# Nanobody mutations against a tryptophan-centered strand site

A tryptophan on a strand anchors this site on the DUF5666 domain-containing protein from *Flavilitoribacter nigricans*. The binder is a nanobody, and both chains are numbered sequentially as shown. Structures and outcomes here are all computed; none is measured.

Target: MSMTRLLAALGLFMLTLNACSAPEKAPDHFIKGTVEGIQNGKDGYTAKIKTEDNETYFVTVSTANLSDPTQYKAVEIGSVIEVQGDEWTMGEDKQITVRQMK

Starting design: QVQLVESGGGLVQAGGSLRLSCAASGYSIDDANMGWFRQAPGKEREGVAAMLAGGSFILYADSVKGRFTISRDKGKNTVYLQMDSLKPEDTATYYCAAQERRSTRSSWRHWGQGTQVTVSS

Predicted complex (target, then binder):
């Protein structure tokens, strides 16, 4: 293998490392799920939602966290909601701090 | 400029208690999204407790519910983590973090340097 091919392989390896080191697990798109549980707070709620792929998320919707507070919508068990926000992990639970909702 | 400084870590026997403090400067914790995270060697960083929307929502990892309590003192601009009934599995570096409100960017953006908690059996 020439030095040129070795450098190309290292360059490709560096690109894959950058992709793997991207910010942890924040979705760039809306996550859609059915509400299975709700814990209400003063200015919003945390909803347990189940996706079609059978993944569970705990999503916290608050006017204090929404990019546009007028997007706020109340929900009930059985509602289908679509949210986008900061994904993070608490223990084994997937969390979303909701920034936008439909 | 936001700075977060953790303190209160140390060595403690199993079943013991510690109180961690996170002093914030350059930023008001009032109406902030604040969290405590931990990382043990060779493991991924995980959220342990969070106080979202200025305290409207308090969340805990299942592994610490009933044992850990997040709180704040607005006058001192400080967030606390009271850790009771400590187990060896709680051994980790503990970090305070802040998440921006009303942001289109994902992530917890501000982090402290960390404080070590070691629980011996």
């Amino acid at each position: 293998m020439s030095m040129t091919r070795l450098l190309a392989a290292l360059g490709l390896f560096m690109l894959t490392l950058n992709a793997c080191s991207a910010p942890e697990k924040a979705p760039d798109h809306f996550i859609k799920g059915t509400v299975e549980g709700i814990q209400n707070g003063k200015d919003g709620y945390t909803a347990k939602i189940k996706t079609e792929d059978n993944e569970t998320y705990f999503v916290t919707v608050s006017t204090a966290n929404l990019s546009d507070p007028t997007q706020y919508k109340a929900v009930e068990i059985g509602s289908v909601i679509e949210v986008q926000g900061d994904e993070w992990t608490m223990g084994e639970d997937k969390q979303i701090t909701v920034r936008q909702m439909k | 400029q936001v700075q977060l400084v953790e303190s209160g870590g140390g060595l403690v026997q199993a079943g013991g208690s510690l109180r961690l403090s996170c002093a914030a400067s350059g930023y008001s914790i009032d109406d902030a999204n604040m969290g405590w995270f931990r990382q043990a060697p060779g493991k991924e960083r995980e959220g342990v407790a969070a106080m979202l929307a200025g305290g409207s929502f308090i969340l805990y990892a299942d592994s610490v519910k009933g044992r850990f309590t997040i709180s704040r003192d607005k006058g001192k601009n400080t967030v606390y983590l009271q850790m009771d009934s400590l187990k060896p599995e709680d051994t980790a570096t503990y970090y305070c973090a802040a998440q921006e409100r009303r942001s289109t960017r994902s992530s917890w953006r501000h982090w402290g340097q960390g404080t070590q908690v070691t629980v011996s059996s």

That tryptophan is the target's W88. In the starting model, the binder's F37, A50, L59 and W108 all pack on it. Around this aromatic center the surface turns polar: the target's K42 and D43 sit in one loop, N65 in another, and T97 and R99 on a strand. The binder's N33 hydrogen-bonds to N65, its S56 to D43, and its F57 packs among G41, G44, Y45 and T60. Each mutant below is compared with the best design so far, which at first is the starting design.

## S103T

S103 lies in CDR3, lightly touching the target's S67 and R99. Against the best design so far, S103T is predicted to leave the binder essentially unchanged. T103 gains backbone hydrogen bonds to S67 and R99, but serine and threonine are both small and polar, which may be why so little shifts. The starting design is kept.

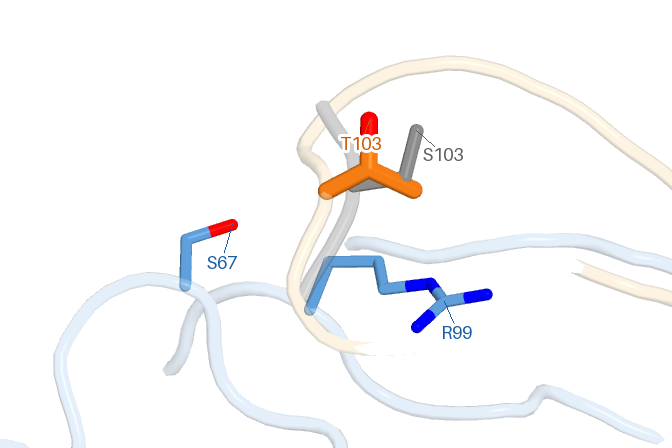
S103T in close-up, with the old side chain gray, the new one orange and the target's S67 and R99 blue. Each close-up shows one of several predicted models, with close polar atoms joined by dashes; some don't hold up in repeat predictions, and the text doesn't count them.

## S106H with S107R

These neighboring CDR3 serines both sit at the edge of the target's D86. Against the target, S106H with S107R makes for a binder predicted to be about the same as the best design so far. H106 reaches lightly toward D86 and R99, and R107 still only grazes D86. Neither larger side chain gains a firm contact, which probably explains the level result. The mutations are not carried forward.

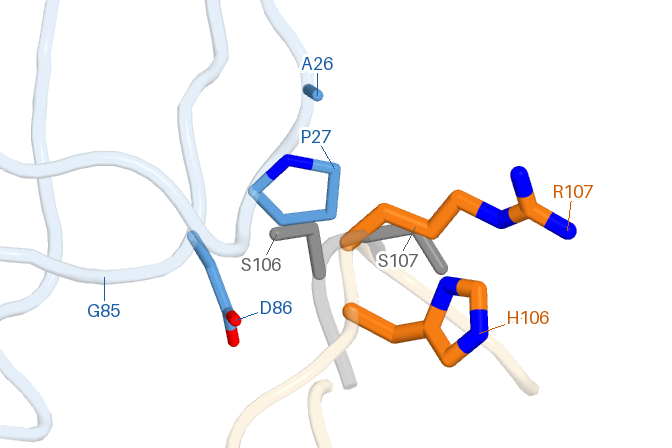
S106H and S107R beside the target's A26, P27, G85 and D86.

## N33P with A53K

N33, in CDR1, hydrogen-bonds to the target's N65. A53, in CDR2, lightly touches D43, S62, A64 and N65. N33P with A53K in the binder is expected to lower affinity for the target. The model finds no binding pose it trusts, so the new contacts are unknown. Proline's side chain cannot hydrogen-bond to N65, a likely part of the problem, but the mutations are not separated. The best design so far stands.

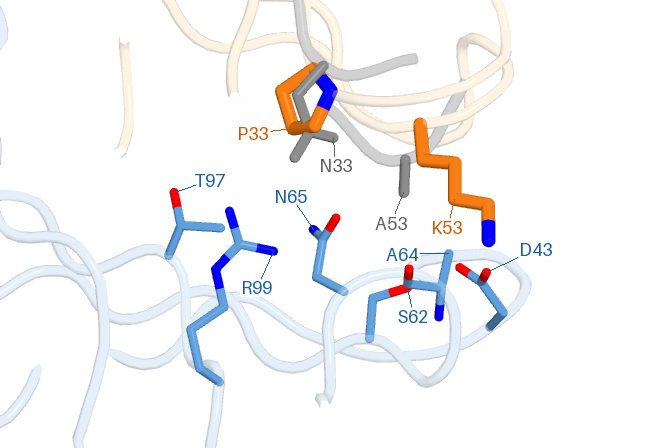
N33P and A53K laid onto the earlier design's pose, near the target's D43, S62, N65 and R99.

## L59F with R101N

L59, in CDR2, packs on the target's W88 and M90, while R101, in CDR3, lightly touches A64, N65 and R99. Binding with L59F and R101N is predicted to worsen. Again the modelled pose is too uncertain to read contacts from. The larger aromatic ring may fit poorly where leucine sat, but R101N could equally be responsible. Neither mutation is kept.

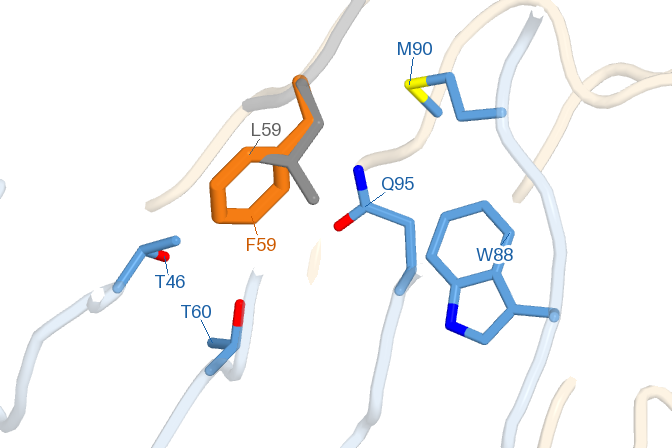
L59F laid onto the earlier design's pose, near the target's T46, T60, W88 and M90.

## N33V with F57Y

This mutant changes N33 again, together with F57, the CDR2 residue packed on the target's G41, G44, Y45 and T60. Against the best design so far, N33V with F57Y is predicted to leave a poorer binder. No reliable pose emerges. Valine, like proline, cannot offer N65 a side-chain hydrogen bond, which may contribute; the effect of F57Y cannot be told apart. The starting design remains the one to beat.

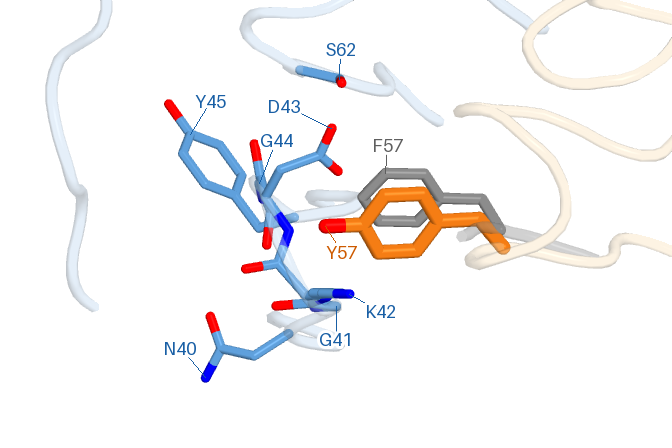
F57Y laid onto the earlier design's pose, near the target's G41, D43, G44 and Y45.

## F57L

Here F57 changes alone. Against the target, F57L makes for a better binder, by prediction, than the best design so far. L57 still packs on G41, G44 and Y45, and trades T60 for Q39. Nearby, I58 gains a backbone hydrogen bond to Q39 and S56 packs on K42, although A50 and L59 lose their packing on W88. A smaller, flexible aliphatic side chain may suit this patch better than a ring. F57L is carried forward.

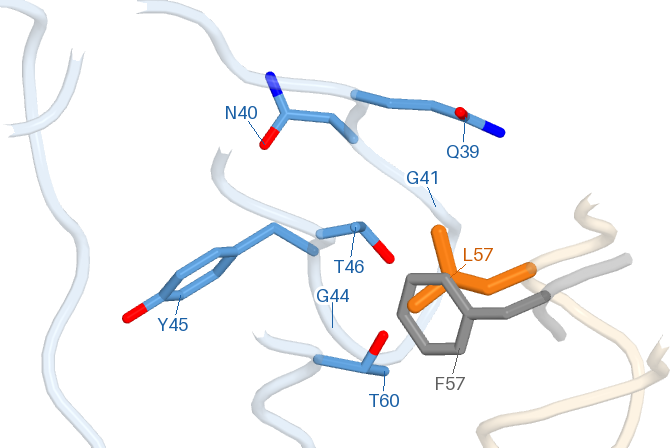
F57L among the target's Q39, G41, G44, Y45 and T60.

## L59Y with S106N

In the current model L59 packs on the target's T46 and M90, and S106 lightly touches E24 and D86. L59Y with S106N in the binder is expected to lower affinity for the target. Y59 keeps M90 but loses T46, while N106 gains a side-chain hydrogen bond to the backbone of P23 and packs on E24. L57 also lets go of G44, and I58 loses its bond to Q39. Tyrosine's polar hydroxyl may be less at home beside M90, though the pair leaves this unproven. The best design so far keeps L59 and S106.

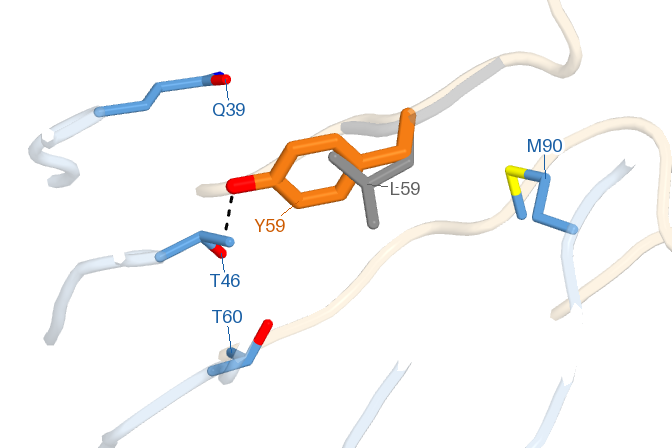
L59Y, with the old binder laid onto the new pose, near the target's Q39, T46, T60 and M90.

## L57I

This mutation exchanges one aliphatic side chain for another at position 57. Binding with L57I is predicted to hold at about the same level. I57 packs on the target's G44, Y45 and T60, giving up Q39 and G41. The two residues are equally greasy and equal in size, which fits the level result. L57 stays for now.

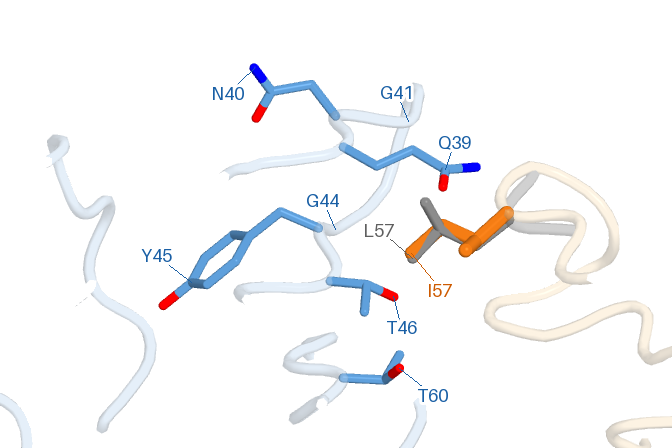
L57I among the target's Q39, G41, G44, Y45 and T60.

## L57I with R101L

L57I returns, now joined by R101L in CDR3, where R101 packs on the target's A64 and N65. Against the best design so far, L57I with R101L is predicted to leave a better binder. I57 makes the same contacts as before, and L101 forms a backbone hydrogen bond to R99. Since L57I alone changes little, the gain points to R101L or to the combination. Leucine also removes a positive charge from the neighborhood of R99, which may help. Both mutations are carried forward.

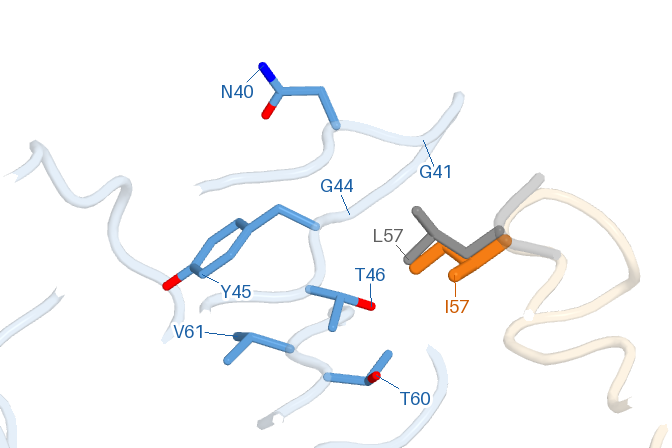
L57I, from the mutant that also carries R101L, near the target's G44, Y45, T46 and T60.

## W108Y

W108, in CDR3, packs on the target's W88. Against the target, W108Y makes for a worse binder, by prediction, than the best design so far. Y108 keeps no steady contact with the target, and several contacts elsewhere go too: S56 with K42, I57 with Y45, and L101 with R99. Tyrosine is aromatic but smaller, and probably cannot replace tryptophan's broad surface here. W108 stays.

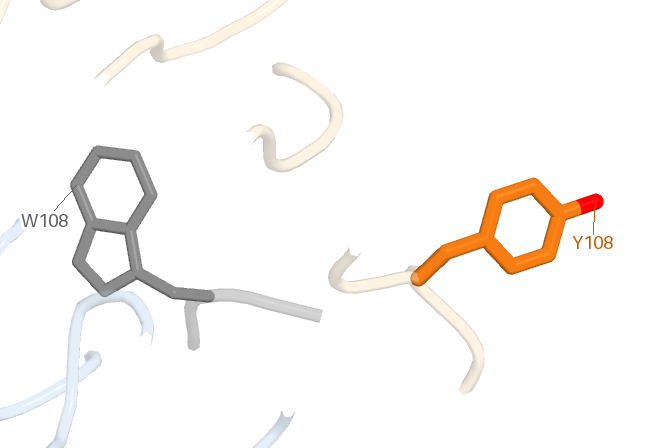
W108Y, with the old binder laid onto the new pose and no target residue close enough to be drawn.

## S56L

S56, in CDR2, shares a backbone-to-backbone hydrogen bond with the target's K42 and packs on K42 and D43. S56L in the binder is expected to lower affinity for the target. L56 still packs on both residues, but the backbone bond is gone and I57 loses Y45. A greasy side chain is probably a poor match for two charged neighbors. The best design so far retains S56.

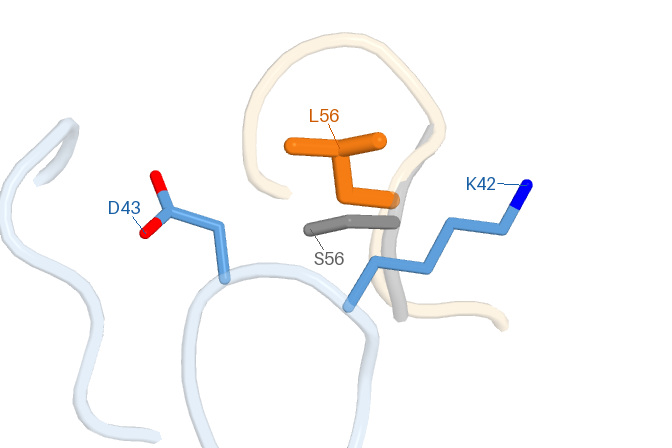
S56L beside the target's K42 and D43.

## A50Y with S56T

A50, in CDR2, lies lightly against the target's W88 and M90; S56 changes at the same time. Binding with A50Y and S56T is predicted to hold roughly level. Y50 packs on W88, and T56 hydrogen-bonds to D43 while still packing on K42. Against that, the backbone bonds from S56 to K42 and from L101 to R99 disappear. These gains and losses may offset each other. Neither mutation is adopted.

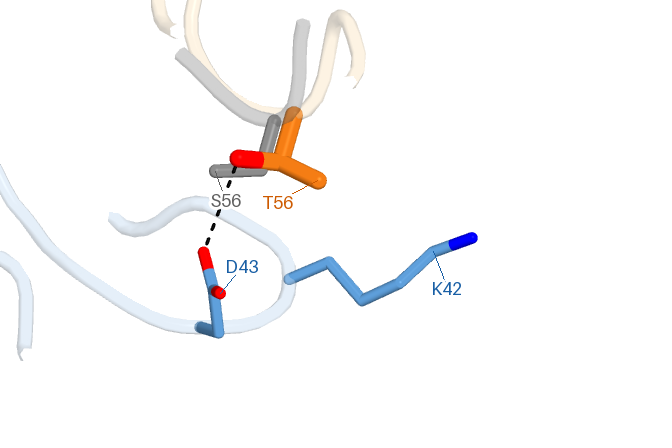
S56T, with the old binder laid onto the new pose, beside the target's K42 and D43.

## N33D with L101G

This mutant puts an acid at position 33 and strips the side chain from L101. Against the best design so far, N33D with L101G is predicted to leave a poorer binder. D33 only grazes the target's N65 and T97, and G101 loses the backbone hydrogen bond to R99. The loss of leucine's greasy side chain may matter, but the pair cannot show which mutation does the harm. N33 and L101 remain.

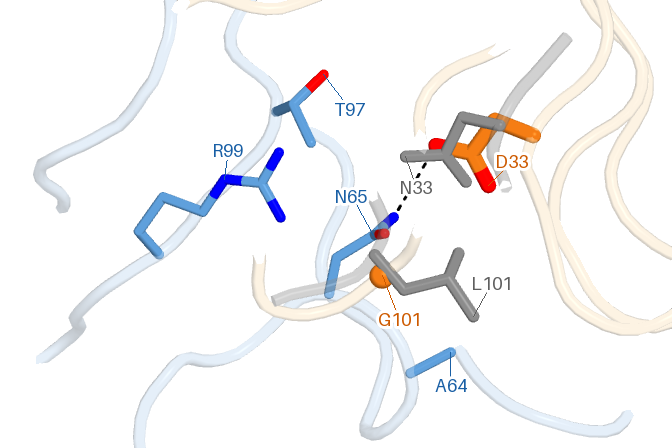
N33D and L101G near the target's A64, N65, T97 and R99.

## Q99H with T104W

Q99, in CDR3, hydrogen-bonds to and packs on the target's T97, while T104 lightly touches K25. Against the target, Q99H with T104W makes for a binder predicted to be about the same as the best design so far. H99 gives up T97 for a hydrogen bond to R99, and W104 finds no steady contact. One polar contact replacing another may explain the standstill. Q99 and T104 stay.

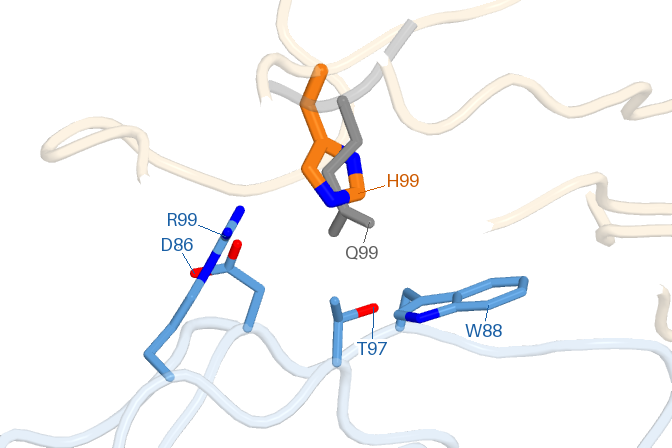
Q99H near the target's D86, W88, T97 and R99.

## S107G

S107 still only brushes the target's D86. S107G in the binder is expected to raise affinity for the target. G107 forms a backbone hydrogen bond to D86. Without a side chain, the backbone may approach this residue more easily. S107G joins the best design so far.

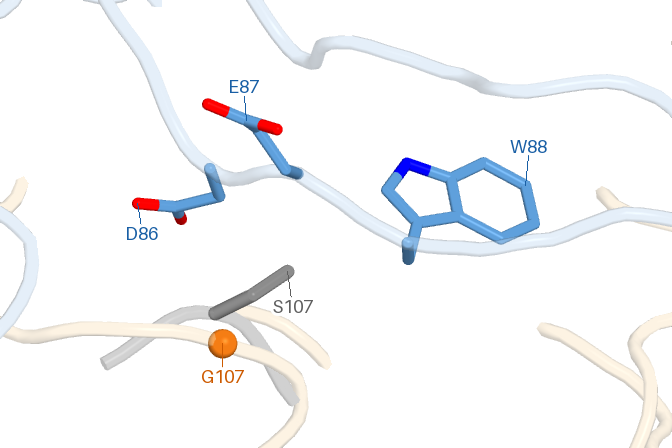
S107G near the target's D86, E87 and W88.

## N33D with A53G

N33D returns, this time with A53G in CDR2. Binding with N33D and A53G is predicted to improve. D33 keeps the hydrogen bond to the target's N65, and G53 adds a backbone hydrogen bond to the same residue. L101 also gains one to N65, L52 packs on W88, and R102 packs on L66, while Q99 loses its bond to D86. The small glycine may allow closer approach, but the two mutations are not separated. Both are carried forward.

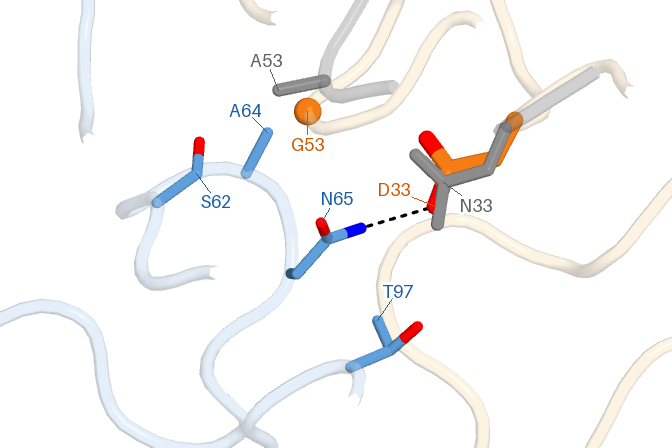
N33D and A53G near the target's S62, A64, N65 and T97.

## The overall best design

The overall best is this last mutant, which carries N33D, A53G, F57I, R101L and S107G relative to the start. It is predicted to be far better than the starting design, and its modelled interface is confident.

Final design: QVQLVESGGGLVQAGGSLRLSCAASGYSIDDADMGWFRQAPGKEREGVAAMLGGGSIILYADSVKGRFTISRDKGKNTVYLQMDSLKPEDTATYYCAAQELRSTRSGWRHWGQGTQVTVSS

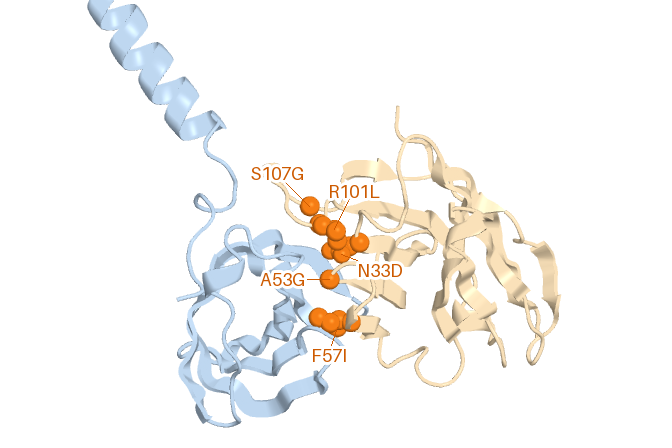
The whole final complex, with the target pale blue, the binder pale orange and the side chains that differ from the start as orange spheres.

## What this target wants from a binder

The predictions favor a greasy, aromatic core against the target's W88 and M90, ringed by small or polar contacts. W108 is the clearest anchor: even tyrosine loses ground there. Leucine is the safest choice at position 59, since both aromatic replacements fare worse, though each came with another mutation. Position 57 favors leucine or isoleucine; leucine alone improves on phenylalanine.

Position 56 faces K42 and D43 and favors a small polar side chain. Serine works, threonine is tolerated alongside A50Y, and leucine is worse. Position 33 needs a side chain that can hydrogen-bond to N65. Asparagine does this, and so does aspartate when paired with A53G, but proline and valine appear only in poorer mutants.

Leucine is the best-supported choice at position 101, though it was never tested alone; asparagine and glycine appear only in poorer pairs. Glycine at 107 helps by itself, while glycine at 53 is supported only together with N33D. Positions 99, 103 and 104 seem more forgiving, so they offer less to gain from the changes tried.

What to avoid is shrinking W108, placing a greasy side chain at 56, or giving up the hydrogen-bonding group at 33. One question remains open: the binder's D62 sits near the target's D93, a pairing of like charges that no mutant here tests.